# Editing a minibinder against archaeal UPF0310 protein ENG66_05495

Target, UPF0310 protein ENG66_05495: MDYWLCVTNQDNWRVVVSRGIWGVSERFRRSIELVKPGDKLVFYLVQEKHEGELVPSRVVGVMSVVSEPFVDKRKIFKPAGSAGEEIFPYRVRVKKELIPKGWVEFKPLVDKLKFIKNKQYWTGALRRAMVKIPKEDYELLVQELKKVS

Starting 92-residue minibinder: MEEAFKEAKKFADELAEKEGQIEPTEELKEEIEKYLEILTVENIEKVEDPKKRELLKNMRDALIGFYENNYGPLGKGDIEIDEYLRRKRRNQ

The predicted pose of the binder on its target:
Amino acid sequence: MDYWLCVTNQDNWRVVVSRGIWGVSERFRRSIELVKPGDKLVFYLVQEKHEGELVPSRVVGVMSVVSEPFVDKRKIFKPAGSAGEEIFPYRVRVKKELIPKGWVEFKPLVDKLKFIKNKQYWTGALRRAMVKIPKEDYELLVQELKKVS
Amino acid sequence: MEEAFKEAKKFADELAEKEGQIEPTEELKEEIEKYLEILTVENIEKVEDPKKRELLKNMRDALIGFYENNYGPLGKGDIEIDEYLRRKRRNQ
Repeated sequence: MDYWLCVTNQDNWRVVVSRGIWGVSERFRRSIELVKPGDKLVFYLVQEKHEGELVPSRVVGVMSVVSEPFVDKRKIFKPAGSAGEEIFPYRVRVKKELIPKGWVEFKPLVDKLKFIKNKQYWTGALRRAMVKIPKEDYELLVQELKKVS
Repeated sequence: MEEAFKEAKKFADELAEKEGQIEPTEELKEEIEKYLEILTVENIEKVEDPKKRELLKNMRDALIGFYENNYGPLGKGDIEIDEYLRRKRRNQ
């Protein structure tokens, strides 16, 4: 059983929850091809502006993988930024495991997370849509998510 | 080049400190792009001190991370990112 941190935004997190599908671009195909049924995905959302207020980068939930990786070009995800069209065709099916009412601000956890080697420049660890994380980091994130349930 | 790296470090330090507390404006986007054009793979590989090269790589990674999280993807890999930014500047 492997544990992954998945990087997305609020709009695409809604898609993950409502459709039970996580997807990545070609850039991260090799990462998602290592995912197998039973793996755990912890979802991290980038900072965003909601109704004029800045919402910090945050952890929002855990999904369990329930399929092998597959390719699907249906347009269900919203492209991010100005970089053009993104379909995120490399996908897995997921089911809800832990979706609290609140969320956990990410930055205060950085010093405790082993997968983040550079604590000062920690956003570099989050330039990937998926990163495998140690079980200890997964358990810490789950503990924090349970506190905001 | 050394002076440009010092300016890039000051910027990267301030940006990393303010993550989650800074509005991702178009002005900030352009400022990050400016420093990424200094922190190219080619420029970093010319640095002789391996500790300094590693610092510059960490700074570059953080700027790319912040940028892609707030503005969208820059490219598939480090070389493609450098080429994208070079092209974008020429087409201004």

The site consisted largely of target loops and helices. Target Tyr121 lay against Ala12 of binder helix 1 and Leu55, Met59 and Ala62 of binder helix 4, while target Gln47 met helix 4 and the loop after helix 1. Acidic binder residues formed salt bridges with target Arg27, Lys49 and Arg127. All structures and binding outcomes here were computed predictions, not measurements.

## 1. F66Y

For the F66Y variant, predicted binding strength stayed about the same. In helix 4, binder Phe66 had rested against target Gln47, and tyrosine, with its added hydroxyl, hydrogen-bonded to it instead. The starting design remained the current lead.

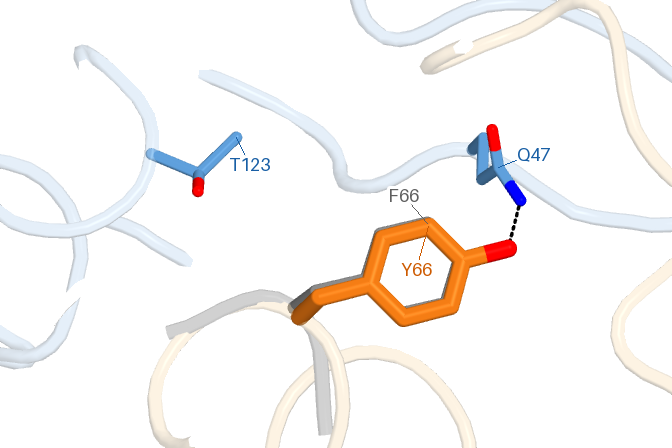
F66Y beside target Gln47 and Thr123, with the old side chain gray, the new one orange and target residues blue. These views use one predicted model apiece and draw its polar contacts as dashes; only those that persist from model to model count as bonds in the text.

## 2. N69F

The predicted effect of N69F was a reduction in binding relative to the current lead. Binder Asn69, in helix 4, had packed against target Val46, but the variant could not be placed reliably. A rigid ring may have been too bulky there, and the edit was dropped.

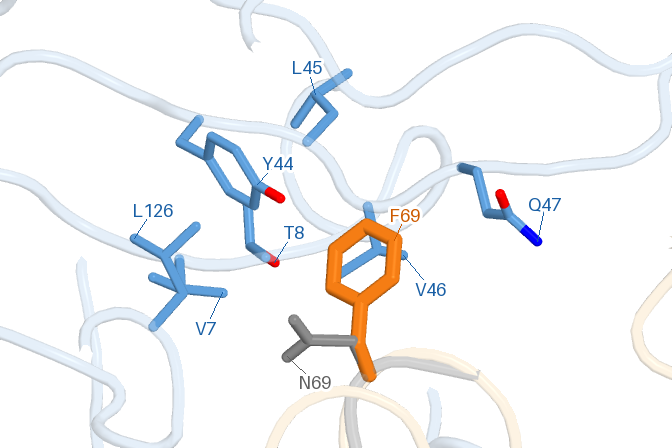
N69F overlaid on the earlier pose, near target Tyr44, Val46 and Gln47.

## 3. N70G

The N70G form was predicted to perform on a par with the current lead and was not kept. Binder Asn70, in helix 4, had packed against and hydrogen-bonded to target Gln47, whereas glycine only grazed target Ser82. The binder shifted, trading backbone hydrogen bonds to target Gln47 and Lys107 for others to Thr123 and Arg127, which perhaps compensated.

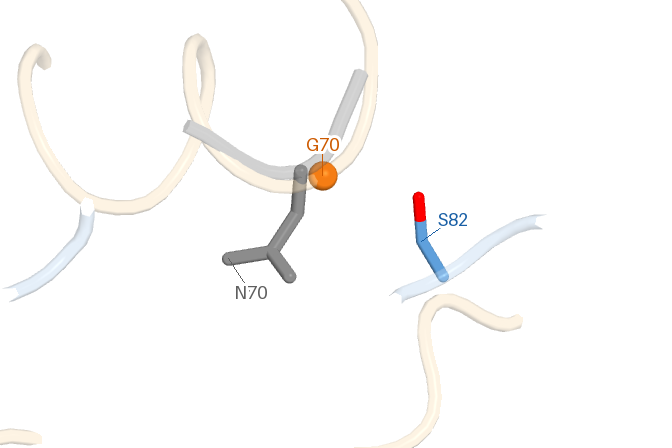
N70G near target Ser82, with the old binder overlaid on the new pose.

## 4. K9R/E68R

For K9R/E68R, predicted binding weakened, and the pair was discarded. Binder Lys9, in helix 1, had scarcely reached target Tyr121, while Glu68, in helix 4, had formed a salt bridge with target Arg27. No dependable pose emerged. Reversing the charge opposite Arg27 was a plausible cause, although neither edit was tested alone.

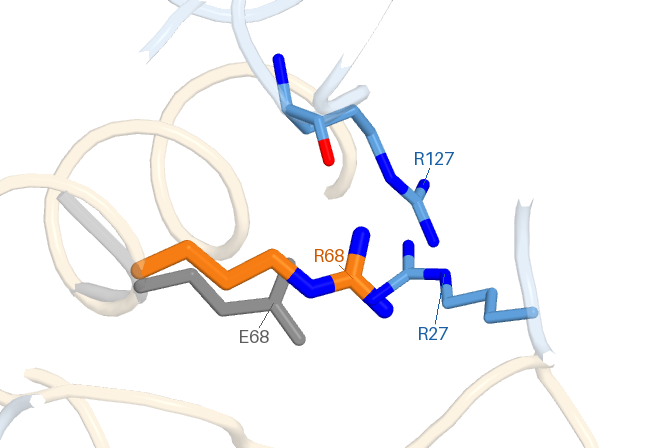
E68R overlaid on the earlier pose, near target Arg27 and Arg127.

## 5. G20M

G20M reduced modelled binding relative to the current lead and was set aside. Binder loop residue Gly20 had hydrogen-bonded through its backbone to target Gln47. The variant's placement was uncertain, but the loop may have needed glycine's small size or backbone freedom.

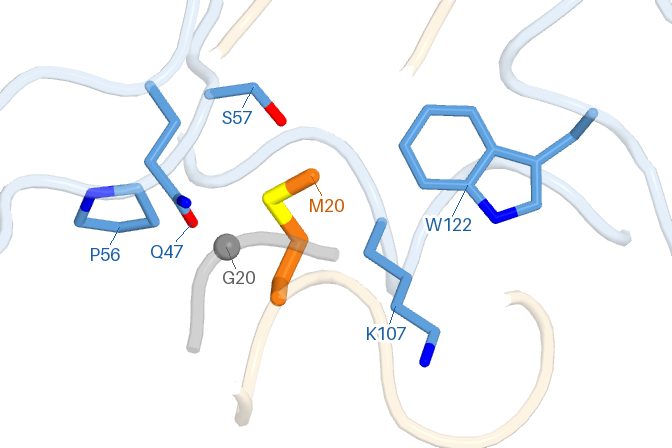
G20M among target Gln47, Pro56, Ser57, Lys107 and Trp122.

## 6. A62D

The A62D form was predicted to perform far worse than the current lead and was rejected. Binder Ala62, in helix 4, had sat against target Tyr121 with its backbone hydrogen-bonded to target Thr123. The variant had no trustworthy pose, probably because this close fit could not accommodate a larger, charged group.

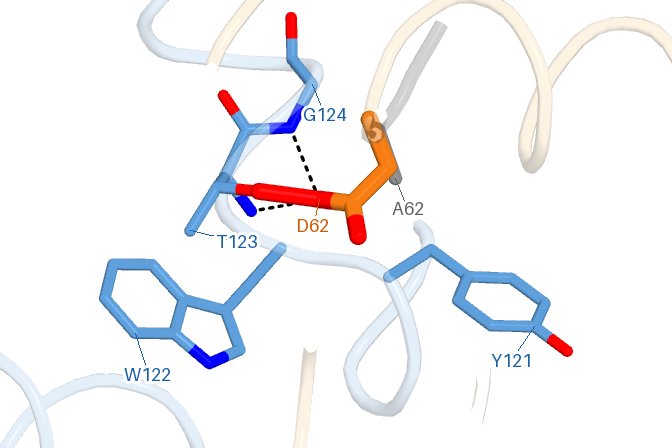
A62D beside target Tyr121, Trp122, Thr123 and Gly124.

## 7. N58Y

For N58Y, predicted binding strength grew, and the variant became the current lead. Binder Asn58, in helix 4, had packed only against target Asn118, whereas tyrosine also reached target Lys117 and Tyr121. The broad ring likely buried more surface, outweighing the lost packing between binder Asn70 and target Gln47.

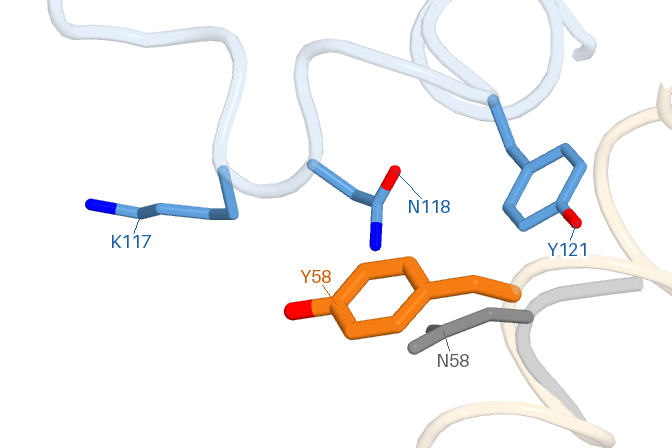
N58Y beside target Lys117, Asn118 and Tyr121.

## 8. Q21G

The computed effect of Q21G was weaker binding than the current lead, so glutamine stayed. At this binder loop position, both residues merely brushed target Gln47 and Leu54, which did not explain the decline. Added flexibility may have contributed, as may a new approach of binder Arg60 to the like-charged target Arg127.

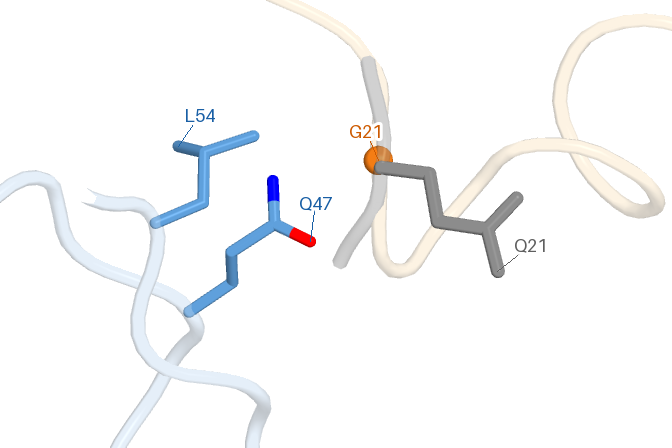
Q21G near target Gln47 and Leu54.

## 9. P73Y

The P73Y form roughly matched the current lead in predicted binding and was not adopted. Binder loop residue Pro73 had made marginal contact with target Ala83, while tyrosine lay against target Arg27. That packing may have been offset by losing proline's rigidity.

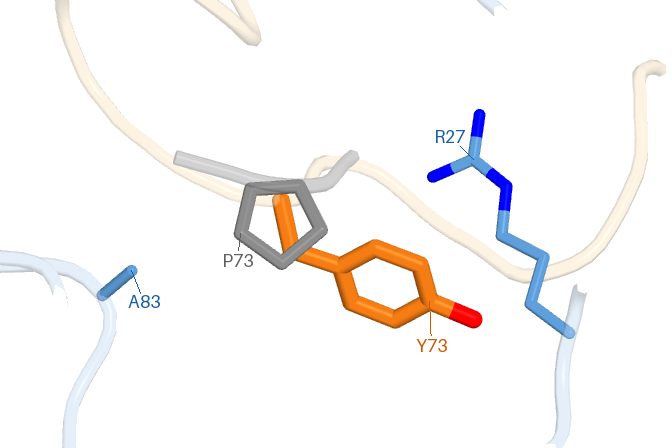
P73Y near target Arg27 and Ala83.

## 10. M59L

For M59L, predicted binding strength fell, and the current lead stood. Leucine preserved methionine's contact from helix 4 to target Tyr121, but binder Ala12 lost its packing against the same residue. The branched side chain may have disturbed the fit around the ring.

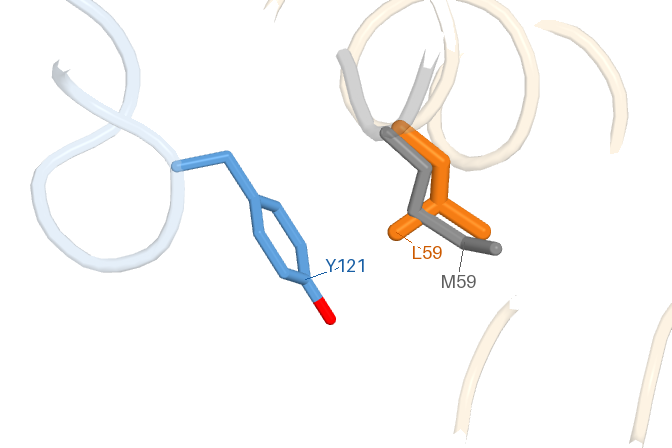
M59L beside target Tyr121.

## 11. N69Q

The predicted effect of N69Q was an improvement in binding, and it joined N58Y in the current lead. Glutamine retained asparagine's contact with target Val46 and added packing and a hydrogen bond to target Tyr44. Binder Glu19 also gained packing against target Thr123, as did binder Asn70 against target Gln47. A longer, flexible polar side chain apparently suited a space where phenylalanine had not.

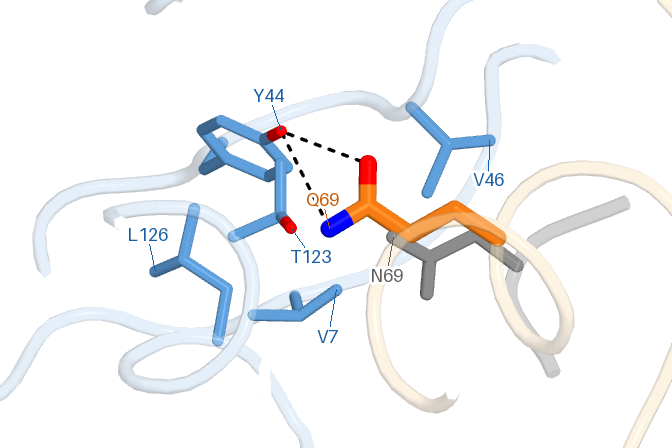
N69Q among target Val7, Tyr44, Val46, Thr123 and Leu126.

## 12. P73Y

On this new background, P73Y was again predicted to perform level with the current lead and was left out. The binder loop exchanged proline's packing against target Ala83 for tyrosine's against target Arg27. Binder Ala16 gained contact with target Tyr121 while binder Asp61 lost its packing with target Gly124, suggesting an even trade.

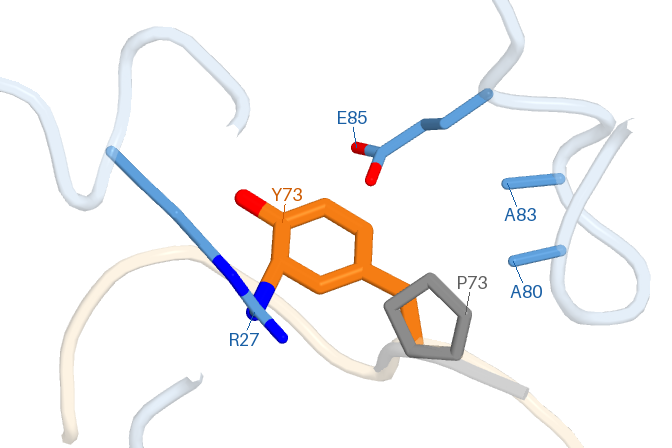
P73Y near target Arg27, Ala80, Ala83 and Glu85.

## 13. F66L/Y71F

For F66L/Y71F, predicted binding strength shrank sharply, and both helix 4 edits were dropped. In the current lead, Phe66 lightly touched target Gln47 and Thr123, and leucine grazed only the latter. Binder residue 71 stayed in faint contact with target Ser82. Elsewhere, binder Ala16 and Glu17 lost backbone hydrogen bonds to target Lys107, and binder Asn70 lost packing against target Gln47. These wider losses may have mattered, but neither edit could be singled out.

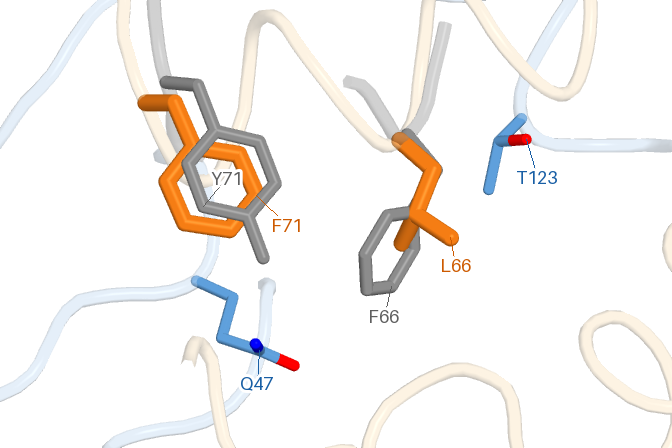
F66L/Y71F with target Gln47 and Thr123.

## 14. D13E

D13E improved modelled binding and was carried into the current lead. Binder Asp13, in helix 1, had hydrogen-bonded to target Gln120 and Tyr121. Glutamate packed against both and kept the bond to Tyr121, so its extra length plausibly gave a closer fit. The backbone hydrogen bond of binder Ala16 moved from target Lys107 to Trp122, and binder Glu19 traded packing against target Thr123 for a bond to the backbone of target Ser57.

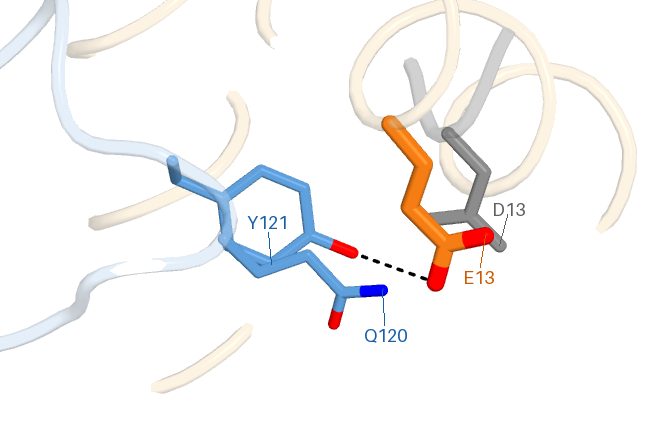
D13E beside target Gln120 and Tyr121.

## 15. P73N/K76M

The P73N/K76M form was predicted to perform worse than the current lead and was not retained. Both binder loop positions had only skimmed target Arg27. Asn73 now hydrogen-bonded to it, while Met76 stayed peripheral. However, binder Gly75 lost its backbone bond to that arginine and binder Asp61 its packing against target Gly124, possibly outweighing the gain. The two edits' contributions were not separated.

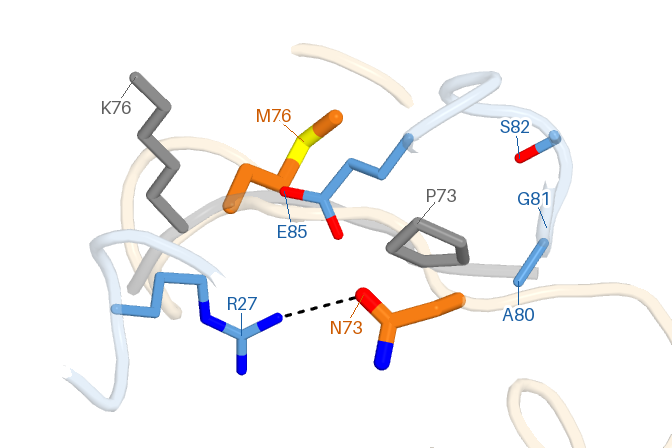
P73N/K76M near target Arg27, Ala80, Gly81, Ser82 and Glu85.

## 16. M59P/F66Y

For M59P/F66Y, predicted binding strength rose, and both edits entered the current lead. Binder Pro59 packed against target Tyr121 as methionine had, and binder Tyr66 turned a slight contact with target Gln47 into a hydrogen bond. Target Tyr121 gained a backbone hydrogen bond from binder Lys9 but lost its bond to binder Glu13 and its packing with binder Leu55. Binder Glu19 also settled against target Gln47.

F66Y alone had been neutral on the starting design, and M59P was never tested alone, so the gain could be assigned only to the pair. Proline often strains helices, but its compact ring may have allowed a different fit from leucine's.

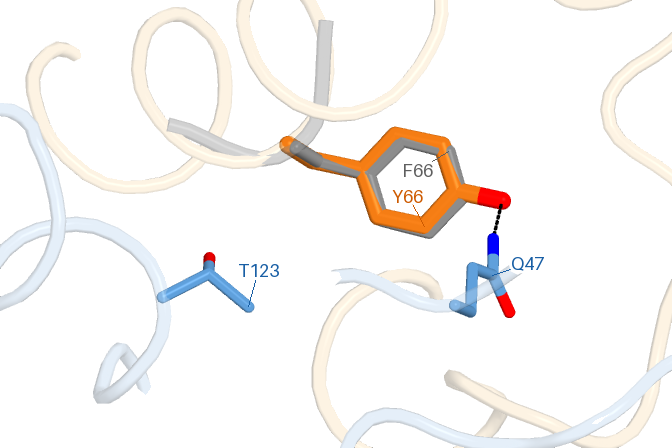
F66Y beside target Gln47 and Thr123.

## Final design and the target's preferences

The best design carried D13E/N58Y/M59P/F66Y/N69Q. It was predicted to bind far better than the start, with a confidently modelled interface.

Final sequence: MEEAFKEAKKFAEELAEKEGQIEPTEELKEEIEKYLEILTVENIEKVEDPKKRELLKYPRDALIGYYEQNYGPLGKGDIEIDEYLRRKRRNQ

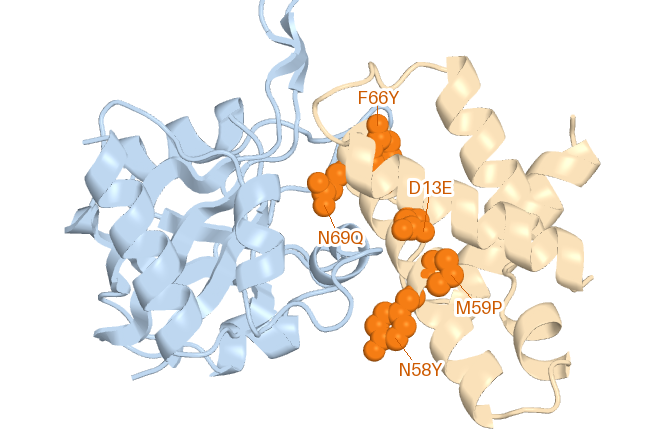
The final complex, with the target pale blue, the binder pale orange and side chains that differ from the start as orange spheres.

The predictions favored surrounding target Tyr121 with small binder residues at 12 and 62, glutamate at 13 and tyrosine at 58. Proline at 59 was favored in combination with tyrosine at 66. Along target Tyr44, Val46 and Gln47, the preferred design offered neutral hydrogen-bonding side chains: Tyr66, Gln69 and Asn70. It also retained acids opposite the target's basic residues, with binder Glu23 facing Lys49, Glu68 facing Arg27, and Asp61 and Asp78 facing Arg127, although none of these acids was edited alone.

The predictions argued strongly against aspartate at binder position 62 and the F66L/Y71F pair. They also disfavored methionine at 20, glycine at 21, leucine at 59, phenylalanine at 69, and the K9R/E68R and P73N/K76M pairs. Added contact with target Arg27 from binder position 73 brought no predicted benefit, whereas edits facing target Tyr121 and the Tyr44 to Gln47 stretch supplied every gain.